# A nanobody against a Pseudonocardiaceae recombinase domain

The starting design is a nanobody that sits against a helical face and an adjoining strand of its target, a resolvase/invertase-type recombinase catalytic domain-containing protein from Pseudonocardiaceae.

Target: MSNLKPLAYGYLRLSPEIDDGTVRVIELKVKQHAEALGYEFATYFYEDGSGCFSAWNELLTEVQRADAHHVIVPSLDHLTSHPILRLSLLQRAQEAKVEVHELSDE

Starting design: QVQLQESGGGLVQAGGSLRLSCAASGTNIKYHPGGWYRQAPGKEREFVATIDRNDDTYYADSVKGRFTISRDNAKNTVYLQMNSLKPEDTAVYYCAVIAKLRPVRVYWGQGTQVTVSS

Co-folded model of the target and the binder:
Amino acid sequence: MSNLKPLAYGYLRLSPEIDDGTVRVIELKVKQHAEALGYEFATYFYEDGSGCFSAWNELLTEVQRADAHHVIVPSLDHLTSHPILRLSLLQRAQEAKVEVHELSDE
Amino acid sequence: QVQLQESGGGLVQAGGSLRLSCAASGTNIKYHPGGWYRQAPGKEREFVATIDRNDDTYYADSVKGRFTISRDNAKNTVYLQMNSLKPEDTAVYYCAVIAKLRPVRVYWGQGTQVTVSS
């Protein structure tokens, strides 16, 4: 028997303004979204504060090591709120064959 | 499939003006920022201007006050008005959009040449 669901990871940026209850709700929505897309949910990576991308870089390393291709964010603001940097980070992810998914489509 | 078509480039004398257009299909630019980038020969592609979903605009320092980004959501088109052009503005200009499809993706146009002569 093989269980060949593609893996998906969550990426959340925790800011001082977000409370623990809101984080728990977002975590559940991220995991449920991955499962609705047909993925097996692996784990969350957490970025602390603005302007930092160490956890993002660790996530990309883990995704490559696991031969995975899917990252769920609550919104692109969790990746970055900087419009110039956002395109650059998404292009790097795309070049690394990493698909970024938001919780809602437009 | 998302497609971006730039137009409006060409040869212009220093001090002149050009208006670039980027017509998008397969995505709705209302919901994602469109932007302009440029690449001169032998240089890395660099940011020029972007407009977000709230119509807030952002510019590279080298073009502030001379270039204006705008969009027409009904025509699904992003514009770059370039005034007071200088020879150092010579480059291939690309538009790019972040398409909110599954998954989120960056799409680029094929580019349009802008040449500014003295």

Structures and effects on binding are a prediction model's presumably reasonable guesses, not measurements. Numbering is sequential along each chain, without an antibody scheme.

The binder's Y37, I98, V106 and W108 surround target L87, while its F47 and Y58 cover target I84 and P83. Its third binding loop, CDR3, follows the target strand from E99 to E102. Each mutant is compared with the baseline, the best design so far. All changes are in the binder, and target residues are marked as such.

## The CDR3 strand and neighbouring loops

Problem: What happens with Y to D at position 31 and V to T at position 104?

Solution: The mutant scores far below the baseline and cannot be placed reliably. Y31 has no lasting contact, whereas V104 rests against target L76 and L90 and forms a backbone hydrogen bond with target V100. A hydroxyl may suit those leucines poorly, though either change could be responsible.

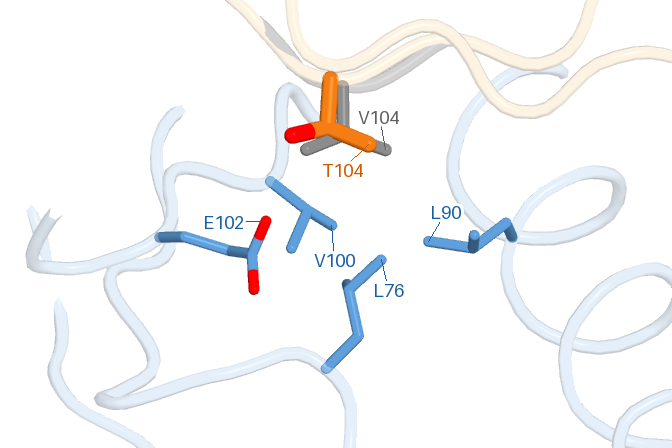
V to T at position 104, with the old side chain gray, the new one orange, and target L76, L90, V100 and E102 blue. Dashes in these pictures mark polar contacts in a single prediction; only those that persist from model to model count as bonds in the text.

Problem: How does V to F at position 104 fare with R to T at position 105?

Solution: The modelled interaction gets much weaker, and its geometry becomes uncertain. Phenylalanine may crowd the space valine fills, while threonine may fall short of target Q94, which R105 lies against.

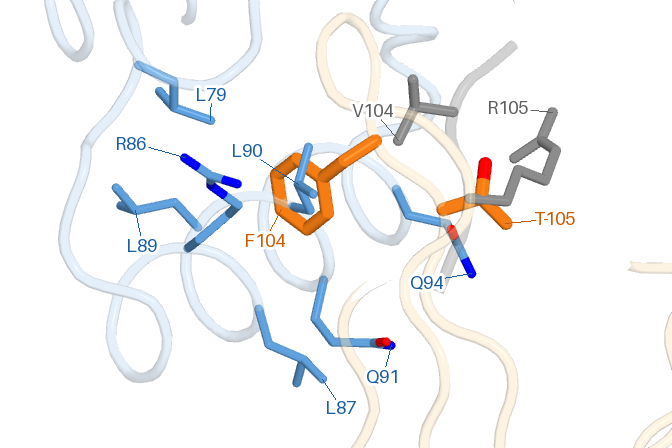
V to F at position 104 and R to T at position 105, overlaid on the earlier pose near target L87, L90 and Q94.

Problem: What does K to R at position 30 do?

Solution: It scores below the baseline. K30, in CDR1, has no regular partner and the charge is preserved, yet the binder's placement becomes doubtful. The contacts do not explain this.

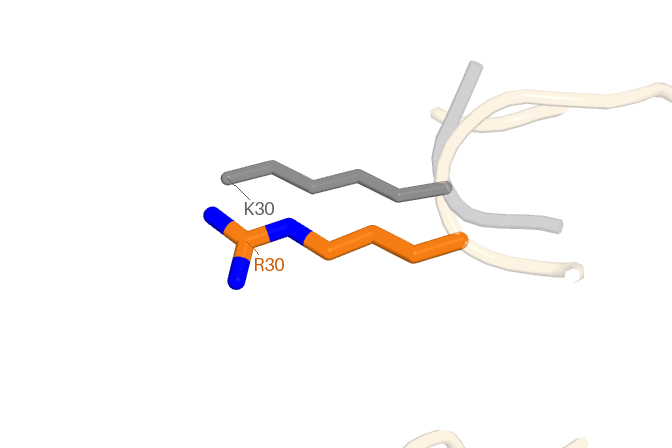
K to R at position 30, with no target residue close enough to draw.

Problem: What about Y to L at position 31 with A to T at position 96?

Solution: The modelled interaction gets weaker, with no dependable arrangement. A96 only grazes target L87, so a branched, polar threonine might intrude there, but its effect cannot be separated from that of replacing Y31.

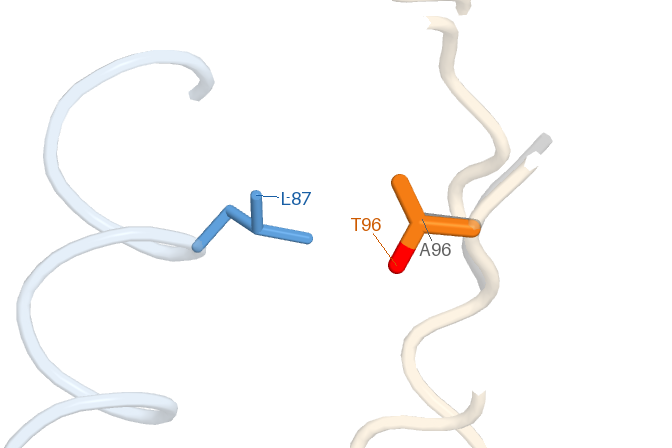
A to T at position 96, beside target L87.

Problem: What follows from T to M at position 50 and P to R at position 103?

Solution: This pair scores far below the baseline, which remains the starting design. T50 brushes target P83 and P103 leans on target E99, while the mutant's contacts are unclear. Losing proline's rigidity or adding bulk at position 50 could disturb the fit.

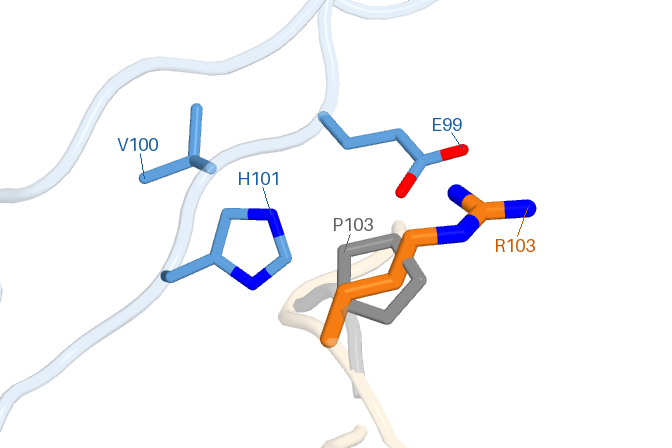
P to R at position 103, beside target E99, V100 and H101.

## The acidic rim

Problem: What is the effect of R to G at position 102?

Solution: The modelled interaction gets stronger, and this mutant becomes the baseline. The salt bridge from R102 to target D105 disappears, and glycine makes no lasting contact. However, K100 gains a hydrogen bond to the backbone of target S104, P103 meets target H101, and V106 meets target Q91. Glycine's flexibility plausibly lets the loop settle better.

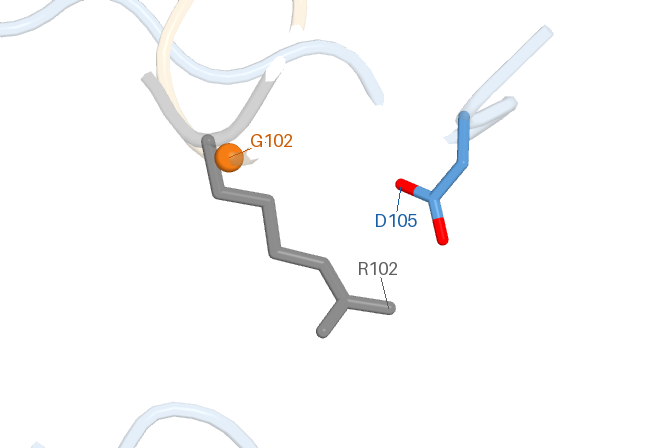
R to G at position 102, beside target D105.

Problem: How does K to R at position 30 fare with R to H at position 53?

Solution: The mutant scores above the baseline, and both changes carry forward. R53's faint contact with target E106 goes, and neither new residue engages the target consistently, so the contacts offer no clear reason. R30 alone scores below the starting design, but here both H53 and G102 accompany it.

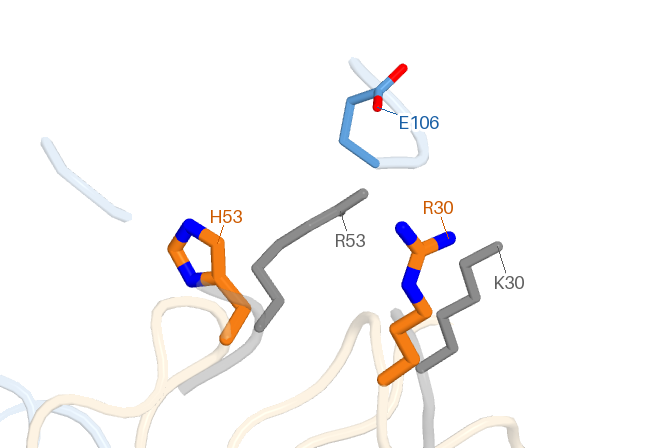
R to H at position 53 and K to R at position 30, with target E106.

## The helical face and the flanks of CDR3

Problem: What comes of Y to L at position 58 and R to D at position 105?

Solution: The modelled interaction gets much weaker, leaving the binder without a clear position. The pair removes both the ring against target P83 and the long side chain against target Q94, and either loss could matter.

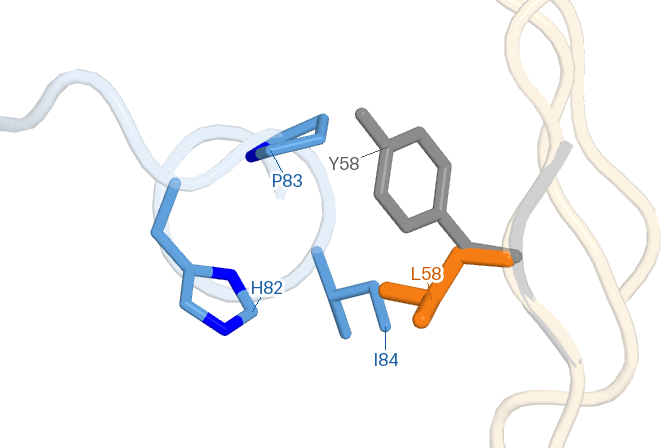
Y to L at position 58, overlaid on the earlier pose beside target H82, P83 and I84.

Problem: What happens with P to Q at position 33 and L to T at position 101?

Solution: This mutant scores above the baseline and replaces it. Unlike P33, Q33 reaches the target, lying against its P83 and hydrogen bonding to that residue's backbone and to target R86. H32 gains contact with target L76, while V104 loses its packing with target L90, and W108 with target Q91. Position 101 has no regular partner before or after. Glutamine's amide is the likelier contributor, although neither change is tested alone.

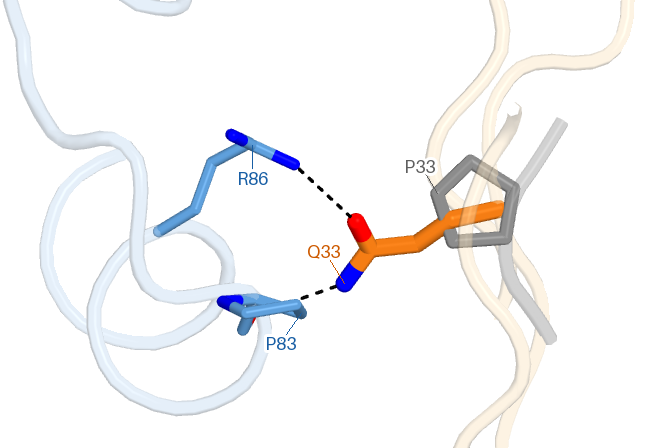
P to Q at position 33, beside target P83 and R86.

Problem: What does R to T at position 105 do by itself?

Solution: It scores far below the baseline. Threonine only skims target Q94, and H32 leaves target L76. Added contacts from Y58, V104 and W108 do not compensate, suggesting that arginine's reach, and perhaps its charge, matters here.

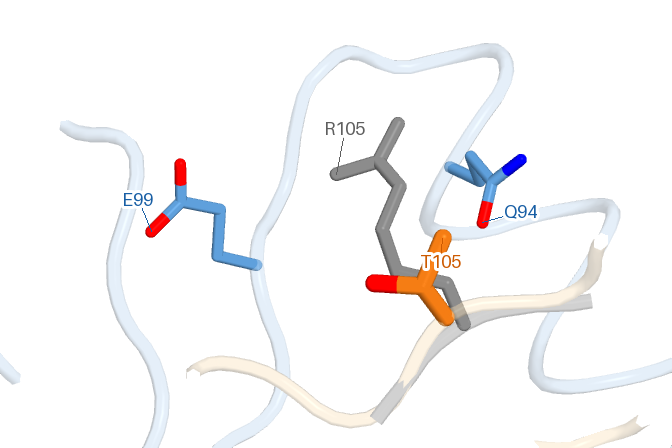
R to T at position 105, beside target Q94 and E99.

Problem: What about K to P at position 100?

Solution: The modelled interaction gets much weaker. K100 forms salt bridges with target E102 and D105, whereas proline scarcely reaches the former. R105 also switches from target Q94 to target E99, and H32 loses target L76. The missing charge and a constrained backbone probably both contribute.

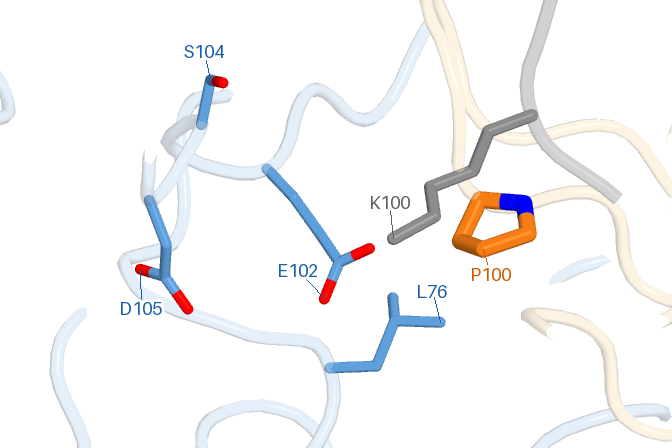
K to P at position 100, with target L76, E102, S104 and D105.

Problem: How do Q to W at position 33 and D to W at position 52 fare?

Solution: Together they score below the baseline. W33 keeps both interactions with target P83 and adds target L87, but loses the hydrogen bond to target R86. W52 covers target S81 and P83, where D52 only brushes the proline, and H32 parts from target L76. The extra aromatic surface apparently does not repay these losses.

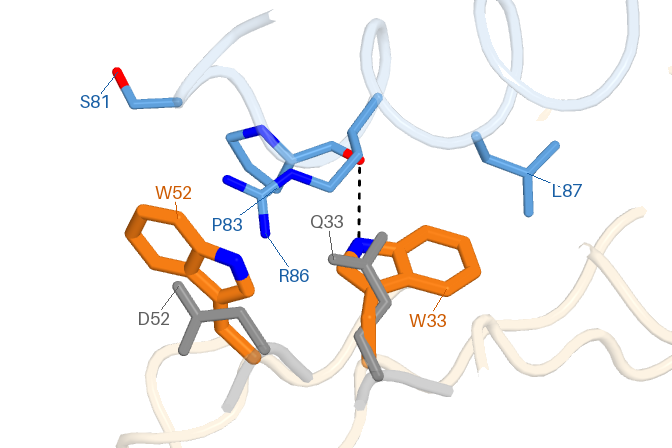
Q to W at position 33 and D to W at position 52, with target S81, P83, R86 and L87.

## Around the hydrophobic patch

Problem: What follows from Q to R at position 33 and V to Y at position 104?

Solution: The mutant scores far below the baseline and docks differently. R33 trades target P83 and R86 for a salt bridge with target E47 and a hydrogen bond to the backbone of target Y46. Y104 leaves target L76 and V100 for a site around target L14, V23 and Y46. One or both larger side chains may not fit the original site.

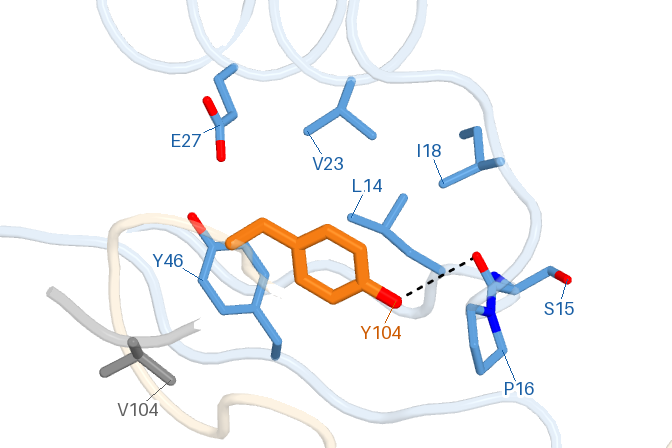
V to Y at position 104, with the old binder overlaid on the new pose near target L14, S15, V23 and Y46.

Problem: What is the effect of V to I at position 106?

Solution: The modelled interaction gets much weaker. Isoleucine keeps contact with target L87 and its backbone hydrogen bond to target Q94, but lies against target Q91 and Q94 and no longer meets target L90. H32 also loses target L76. One extra carbon seems enough to spoil a close fit.

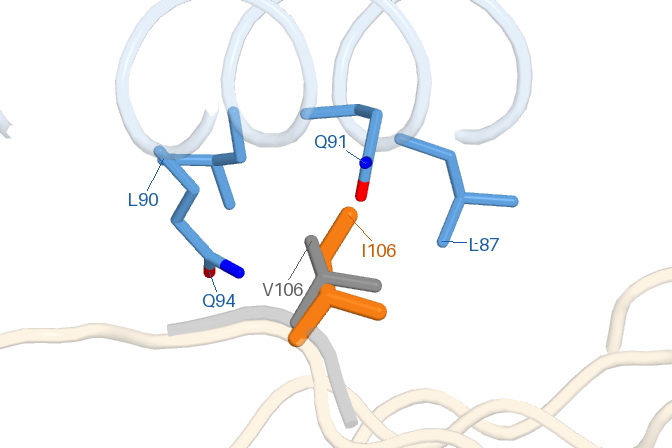
V to I at position 106, beside target L87, L90, Q91 and Q94.

Problem: What does V to T at position 106 do?

Solution: It scores far below the baseline, and no trustworthy placement emerges. Threonine is about valine's size, so the likely cost is a hydroxyl facing target L87 and L90.

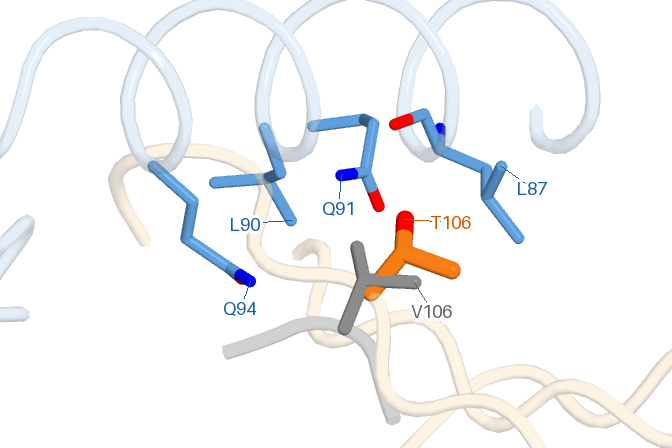
V to T at position 106, overlaid on the earlier pose beside target L87, L90, Q91 and Q94.

Problem: What happens with Y to K at position 58?

Solution: The modelled interaction gets much weaker. Lysine loses tyrosine's contact with target P83, Q33 lets go of that residue too, and H32 leaves target L76. Y37 and F47 pick up target I84 and P83 respectively, suggesting that the binder shifts without a ring against the proline.

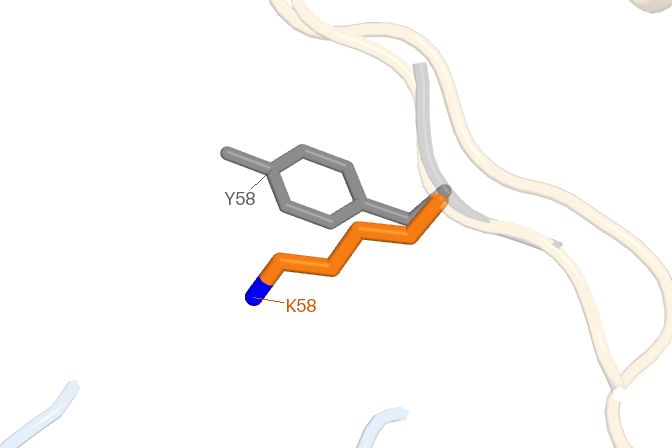
Y to K at position 58, with the old binder overlaid on the new pose and no target residue close enough to draw.

## The whole interface

The best design scores far above the start. It carries K to R at position 30, P to Q at position 33, R to H at position 53, L to T at position 101 and R to G at position 102. In its confidently predicted interface, H32 also hydrogen bonds to target R86, and R30 forms a salt bridge with target D105 that is not evident when that change first enters.

Final design: QVQLQESGGGLVQAGGSLRLSCAASGTNIRYHQGGWYRQAPGKEREFVATIDHNDDTYYADSVKGRFTISRDNAKNTVYLQMNSLKPEDTAVYYCAVIAKTGPVRVYWGQGTQVTVSS

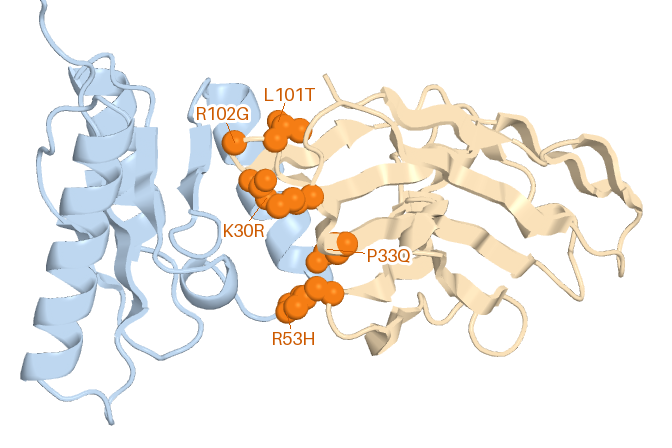
The final complex, with the target pale blue, the binder pale orange and side chains that differ from the start as orange spheres.

The predictions favor a hydrophobic cover for target I84, L87 and L90, built from the binder's Y37, F47, I98, V106 and W108, with V104 pairing its backbone to the target strand. Valine is preferred at both 104 and 106. Every larger or more polar replacement tried scores far lower, although those at 104 always come with a second change.

Around this core, they favor an aromatic ring at 58 against target P83, a positive charge at 100 for target E102 and D105, a long arginine at 105 beside target Q94, flexible glycine at 102, and probably a hydrogen-bonding glutamine at 33. They weigh against shortening 105, putting proline at 100, removing the ring at 58, or adding bulk at 33 and 52 merely to touch more of the target.